Interviewer: The target is a bacterial DUF1330 domain-containing protein: MSSDIPVYMVVNLTVQDAAAYRNYEKGFFAILKRYGGEFLTFDDAHITLEGSKPPNGRMIIFKFPSEEQATSWYADPEYQTLSEFRRQGTQLEYLTLLHGLPARA

The starting minibinder is: LTEFDRKADRFFYYVRENTTLEEFEEFSDKINRLYDLLEEGYDQREAIKKKKSKSITVSQKEIEELFNEIAGNDPIAKKYFDEVIYLIYYQ

Here is the predicted structure of the unmutated complex.
């Protein structure tokens, strides 16, 4: 396949309208699973041990088996329509794709 | 985020991730219905606290029946669910 390297989506956001955000959450997992995504965690109580720019609000991590699946997920018009609820209900600091490491030979 | 938001998210993220894709397609409408009922119940609780309502009309029985269909055999899900129920009906 064009990528055997997983990618990790790292999100930092602050929920400002929980009802709007819940509408995003209701549809998020079905679309995620269609693209092979795996939800790893969310955390509202994260602990920054060092550094001058601790995240605020919620941290979220989910994973795709390849960059192609992640970029296809983000480009899906159904996802983009759903994501308007996230934009309405949160202040998003970032939604960032991180490249994983290749598996050892 | 309120205590309700955090406990509801803990429950639903756990249930949604621990549901297979096949189970998720079977149960998706029920999961979403349960979310809606819990949200409505919490909104009614808040209205009671603000003296804009006198009672919770969302059926706890219907909520518990949906939970049992979705995840009744999962003790972790039950623990998280009970924490949400407490905030609506027992606080």
């Amino acid at each position: 396949m064009s990528s055997d390297i997983p990618v990790y989506m790292v999100v930092n956001l602050t929920v400002q309208d929980a009802a709007a955000y819940r509408n995003y959450e209701k549809g998020f997992f079905a679309i995620l699973k269609r693209y092979g995504g795996e939800f790893l965690t969310f955390d509202d109580a994260h602990i920054t041990l060092e550094g001058s720019k601790p995240p605020n609000g919620r941290m979220i991590i989910f994973k795709f088996p390849s960059e192609e699946q992640a970029t296809s997920w983000y480009a899906d018009p159904e996802y983009q329509t759903l994501s308007e609820f996230r934009r309405q209900g949160t202040q998003l600091e970032y939604l960032t794709l991180l490249h994983g490491l290749p598996a050892r030979a | 985020l309120t205590e309700f938001d955090r406990k509801a998210d803990r429950f639903f993220y756990y249930v949604r991730e621990n549901t297979t894709l096949e189970e998720f397609e079977e149960f998706s409408d029920k999961i979403n219905r349960l979310y809606d009922l819990l949200e409505e119940g919490y909104d009614q609780r808040e209205a009671i606290k603000k003296k804009k309502s006198k009672s919770i009309t969302v059926s706890q029985k219907e909520i518990e029946e949906l939970f049992n269909e979705i995840a009744g055999n999962d003790p972790i899900a039950k623990k998280y669910f009970d924490e949400v129920i407490y905030l609506i009906y027992y606080q």

Designer: All structures and binding effects here are computed, and would take experiments to confirm.

Interviewer: What does Y35W in the binder do?

Designer: It is predicted to strengthen binding, and becomes the working design. On the binder's second helix, tyrosine lies against the target's R22 and K26. Tryptophan keeps both and also reaches E25. Its broader ring probably covers more of the hydrocarbon stems of these charged side chains.

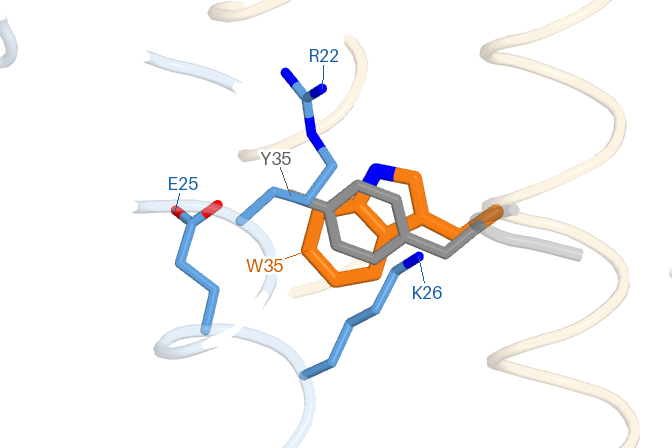
Y35W, with the old side chain in gray, the new one in orange, and target residues R22, E25 and K26 in blue. In every panel, a dashed line is a polar contact in that particular model; the description keeps to bonds found in a majority of the models.

Interviewer: How about D5L+Y13T+E39Y?

Designer: The modelled interaction gets weaker, so these are dropped. The binder sits differently, and positions 5 and 39 lose their salt bridges to the target's R22. Y13 hydrogen-bonds to target E25 and nestles against F29, F39 and F42, whereas threonine only hydrogen-bonds to K33. Losing that aromatic packing could be costly, but no substitution is isolated.

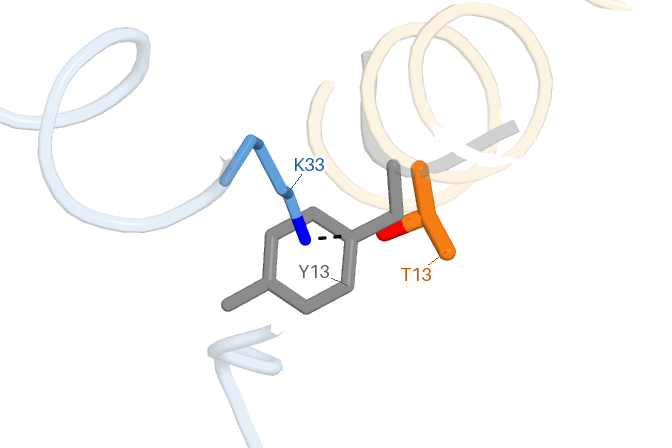
Y13T and target K33, with the old binder laid onto the new pose.

Interviewer: What happens with E17A?

Designer: It comes out far ahead in the prediction and is kept. E17, on the first helix, hydrogen-bonds to the backbone of target F39 but sits near the similarly negative E38. Alanine gives up that bond and rests against the target's F29 and F39. Relief of charge repulsion is a likely explanation, along with a methyl group suiting those rings.

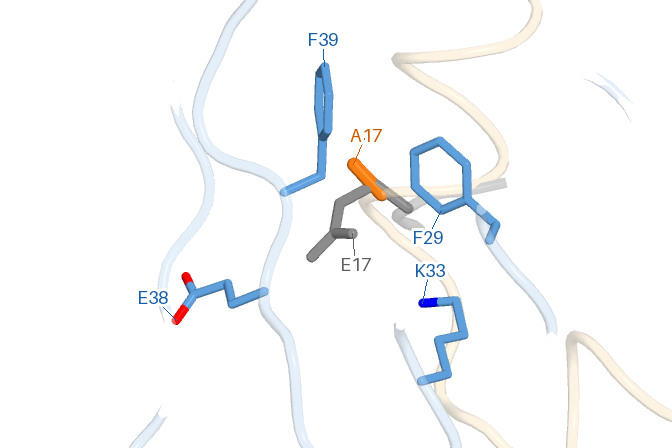
E17A with target residues F29, K33, E38 and F39.

Interviewer: And L1A+A17Y+F24W?

Designer: Predicted binding is much weaker, and the working design stays. A1 nearly loses touch with target V15, and Y17 trades the target's F29 for L40. F24 meets target F29, A30 and K33, but tryptophan retains only K33. The binder's R6 also loses a salt bridge to target D44. The larger rings may fit poorly, though their separate effects are unknown.

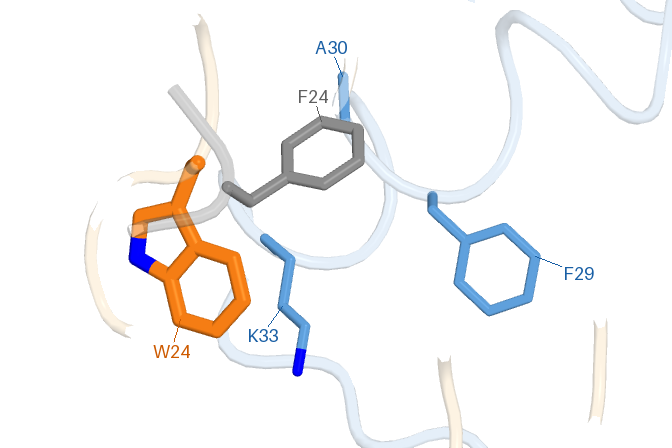
F24W with target residues F29, A30 and K33.

Interviewer: What does L21Q do?

Designer: It comes out behind in the prediction and is discarded. Leucine, at the start of the second helix, leans on the target's K33, which glutamine only grazes. A polar amide is presumably a poorer partner for the lysine's hydrocarbon stem.

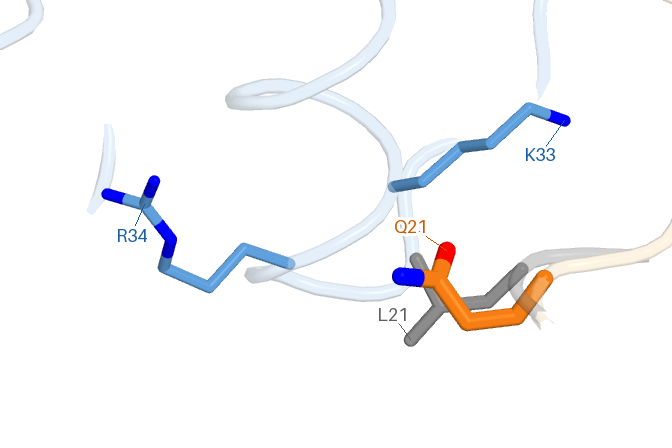
L21Q with target residues K33 and R34.

Interviewer: And S53K?

Designer: It is predicted to weaken binding, so serine stays. Neither residue at this binder loop position keeps contact with the target, so the contacts don't explain the result.

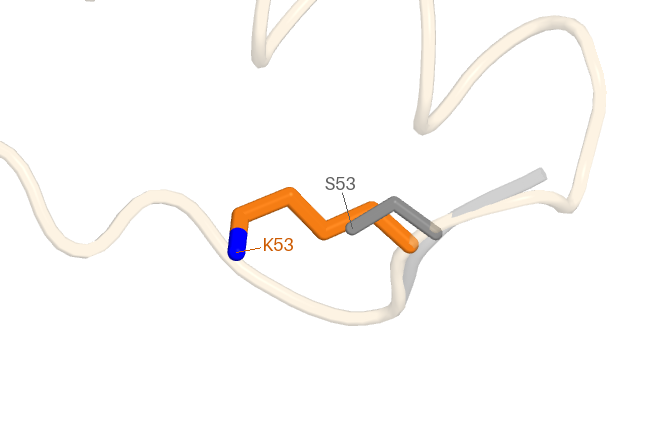
S53K, with no target residue close enough to draw.

Interviewer: How does E39V fare?

Designer: Predicted binding is about the same, and the working design is unchanged. The binder's glutamate forms salt bridges with target R22 and K26, while valine simply rests against R22. Those bridges may be worth little overall, as often happens when water competes for exposed charges.

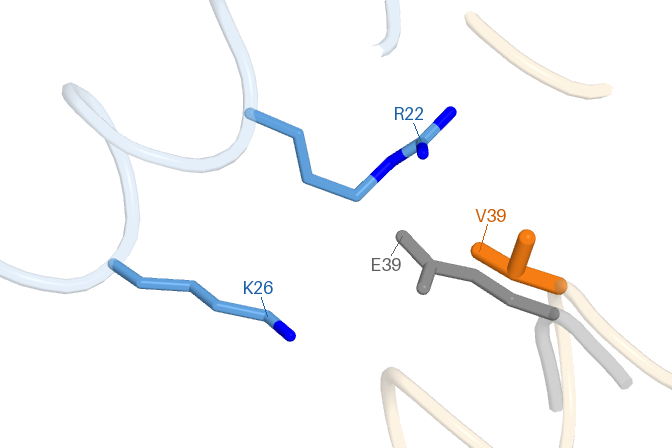
E39V with target residues R22 and K26.

Interviewer: What about R16M+T19M+E39V?

Designer: The modelled interaction gets stronger, and all three are carried forward. M16 stays against target F29 but lacks arginine's hydrogen bond to the E25 backbone. Binder positions 16 and 19 still bond to target K33 through their backbones, and V39 again forgoes the salt bridges.

Elsewhere, the binder's D9 gains packing against target R58, Y13 hydrogen-bonds to that arginine, and the A17 backbone bonds to K33. Binder R6 loses its bridge to target D44, and F24 slips off target F29 and K33. Since E39V alone is neutral, the methionines probably contribute, but neither can be singled out.

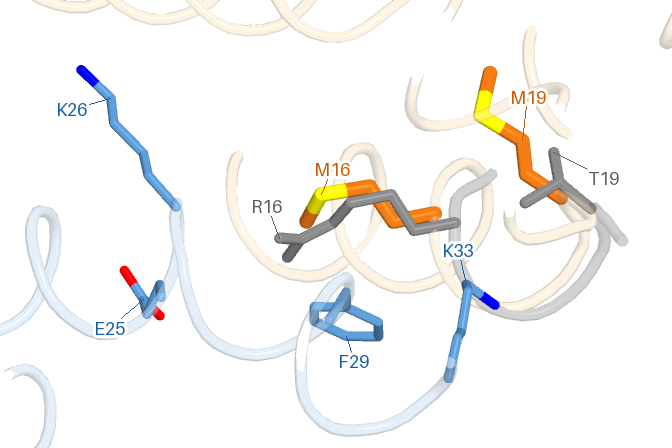
R16M+T19M with target residues E25, K26, F29 and K33.

Interviewer: What does D5I change?

Designer: The prediction is about level, so D5 stays. Isoleucine gives up a salt bridge to target R22 and only brushes A18, while the binder's N32 gains contact with target K26. Either the bridge matters little or the new packing offsets its loss.

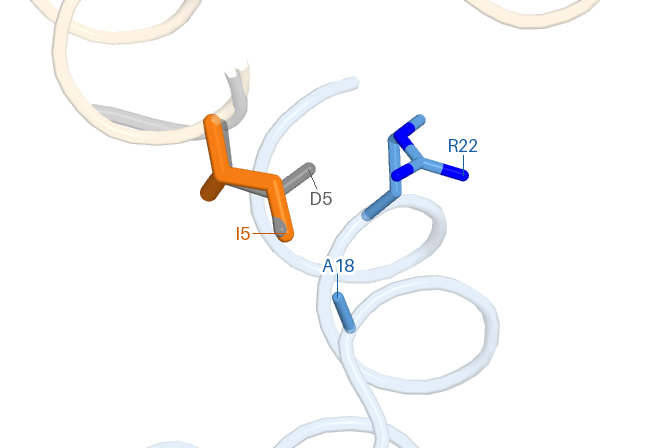
D5I with target residues A18 and R22.

Interviewer: And R6E+T20K+V39L?

Designer: This design comes out behind in the prediction and is set aside. Binder position 6 still touches target D44, but now puts a negative charge beside it. Position 20 remains at the fringe of target K33, and leucine meets R22 as valine does. Binder F24 regains target F29. Repulsion from D44 is the most plausible cause, though R6E is not tested alone.

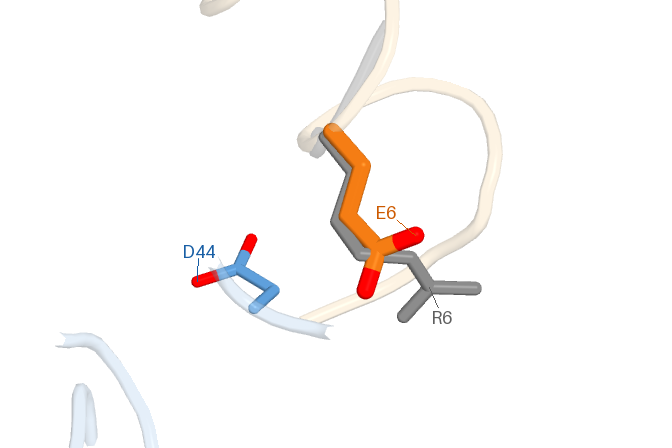
R6E with target residue D44.

Interviewer: What happens with F24L?

Designer: It is predicted to strengthen binding and joins the working design. Here phenylalanine reaches only the target's A30, whereas leucine fits against F29, A30 and K33. Binder L21 shifts from target K33 to A30, N32 picks up target K26, and M16 loses its backbone bond to K33. A smaller, more flexible hydrophobic side chain seems to settle better against this target helix.

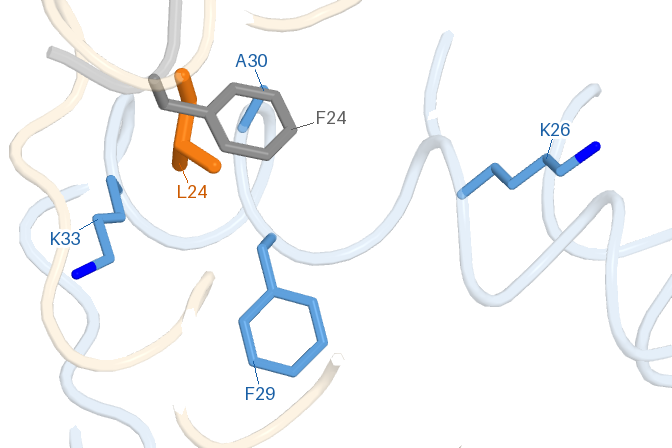
F24L with target residues K26, F29, A30 and K33.

Interviewer: How about L21P?

Designer: The modelled interaction holds steady, and leucine is retained. L21 now lies against target A30 and R34, while proline merely skims K33. Given the earlier result with glutamine, polarity may matter more than packing here, or the position may matter less with L24 nearby.

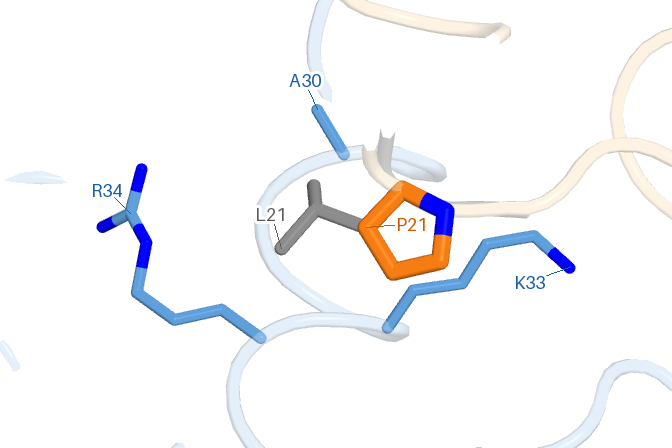
L21P with target residues A30, K33 and R34.

Interviewer: And L1A+R10A+M16Q?

Designer: Predicted binding hardly moves, so none is adopted. A1 largely lets go of target V15, but A10 still meets target F42 and Q16 still meets F29. Binder D9 loses F42, while L21 regains target K33. Unless effects cancel, these positions tolerate change, which also points toward A17Y or F24W in the earlier design containing L1A.

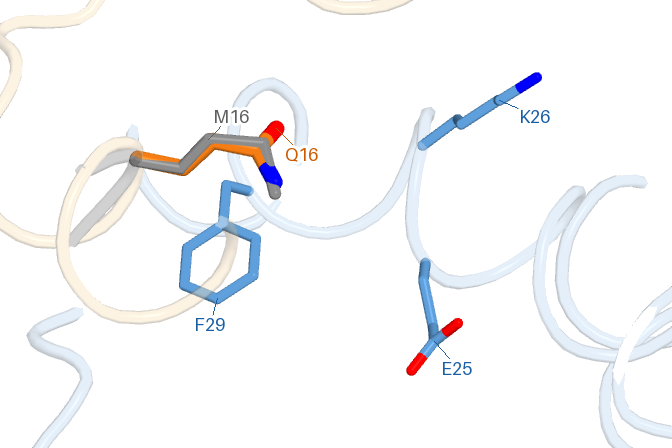
M16Q with target residues E25, K26 and F29.

Interviewer: What does I63M do?

Designer: It makes no clear difference to the prediction and is left out. This position is on the binder's third helix, where neither side chain has lasting contact with the target.

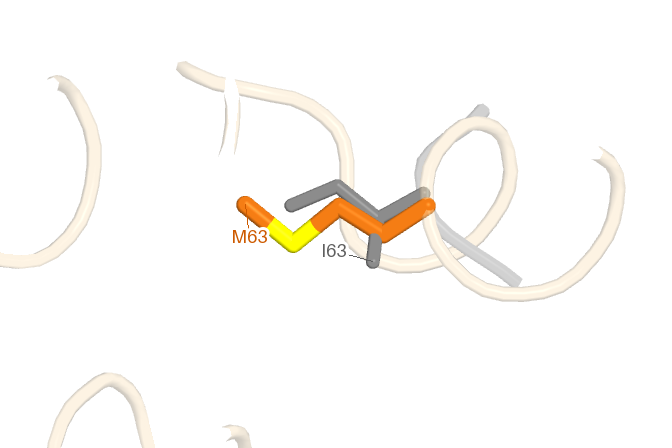
I63M, with no target residue near enough to show.

Interviewer: And N32H?

Designer: It comes out level in the prediction, so asparagine stays. Both residues lie against the target's K26, and histidine adds a hydrogen bond to its backbone. That bond may only repay the cost of displacing water.

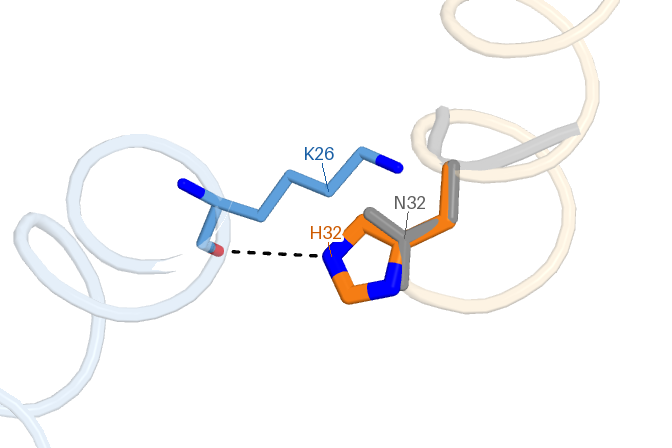
N32H with target residue K26.

Interviewer: What about E26K+N32V+K51G?

Designer: Modelled binding is essentially unchanged, as is the working design. Binder positions 26 and 51 make no sustained target contact before or after. Valine at 32 preserves the packing against the target's K26, suggesting that this contact needs no polar group.

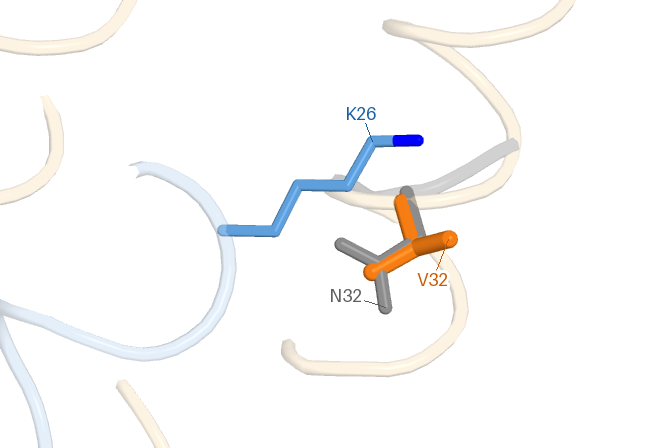
N32V with target residue K26.

Interviewer: How does L24I fare?

Designer: The two are about even in the prediction, and leucine remains. Isoleucine touches the same target residues, F29, A30 and K33, and the binder's M16 recovers its backbone bond to K33. Size and hydrophobicity appear to count more than where the side chain branches.

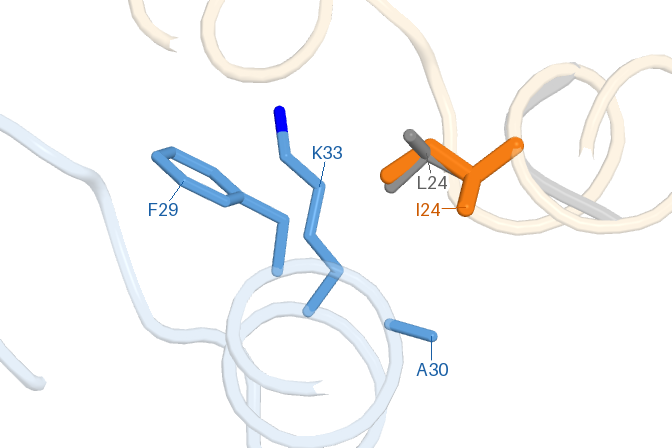
L24I with target residues F29, A30 and K33.

Interviewer: What happens with F67K?

Designer: Predicted binding stays similar, and it is not taken up. Neither residue on this third-helix site engages the target consistently. Replacing a ring with a charge can affect folding, which this result does not settle.

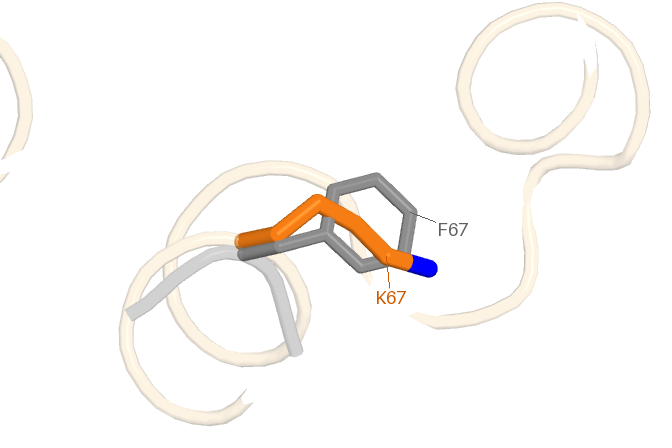
F67K, with no target residue within drawing range.

Interviewer: And N32L?

Designer: The modelled interaction is about as strong as before, so N32 is kept. Leucine also rests on target K26, while binder M16 regains its backbone bond to target K33 and L21 touches that lysine again. Position 32 seems to accept varied side chains.

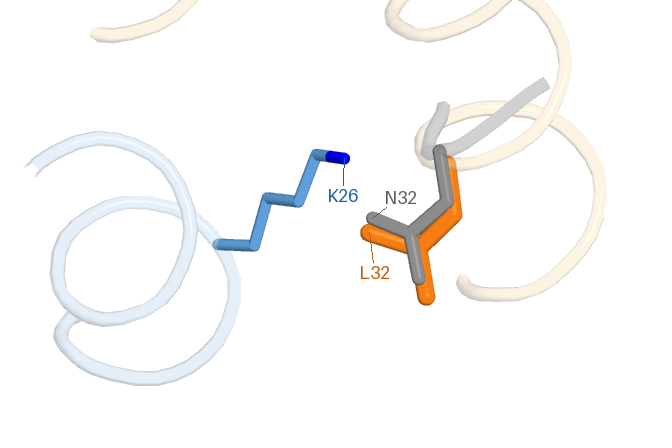
N32L with target residue K26.

Interviewer: Which design is best overall?

Designer: The one carrying R16M+E17A+T19M+F24L+Y35W+E39V. It comes out far ahead of the start in the prediction, with a confidently modelled interface: LTEFDRKADRFFYYVMANMTLEELEEFSDKINRLWDLLVEGYDQREAIKKKKSKSITVSQKEIEELFNEIAGNDPIAKKYFDEVIYLIYYQ

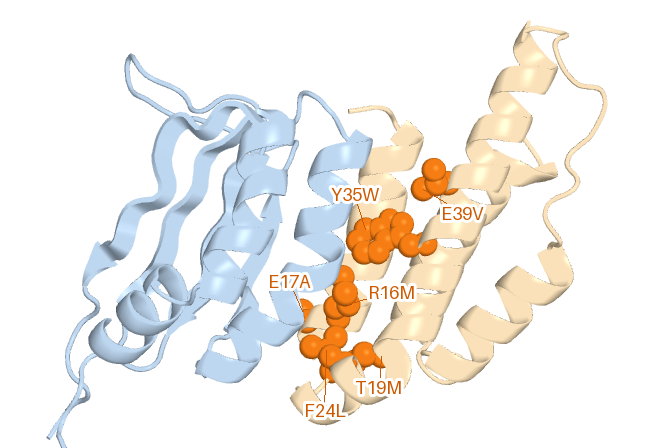
The whole final complex, with the target in pale blue, the binder in pale orange, and side chains that differ from the start as orange spheres.

Interviewer: What does this target want from a binder?

Designer: The predictions favor two helices covering the target's F29, F39 and F42 and its helical stretch from R22 to K33. On the binder, they favor a small, uncharged residue at 17, a medium aliphatic one at 24 and a broad aromatic one at 35. Y13 appears central, combining aromatic packing with hydrogen bonds to target E25 and R58, although it is never changed alone.

Around these, the best model has leucine at 21, methionines at 16 and 19, and salt bridges from binder D5, D9 and D36 to target R22, R58 and K26, respectively. Binder positions 5, 32 and 39 look tolerant. The predictions argue against acidic residues near target E38 and probably D44, against glutamine at binder position 21, and, less certainly, against bulky rings at 17 and 24.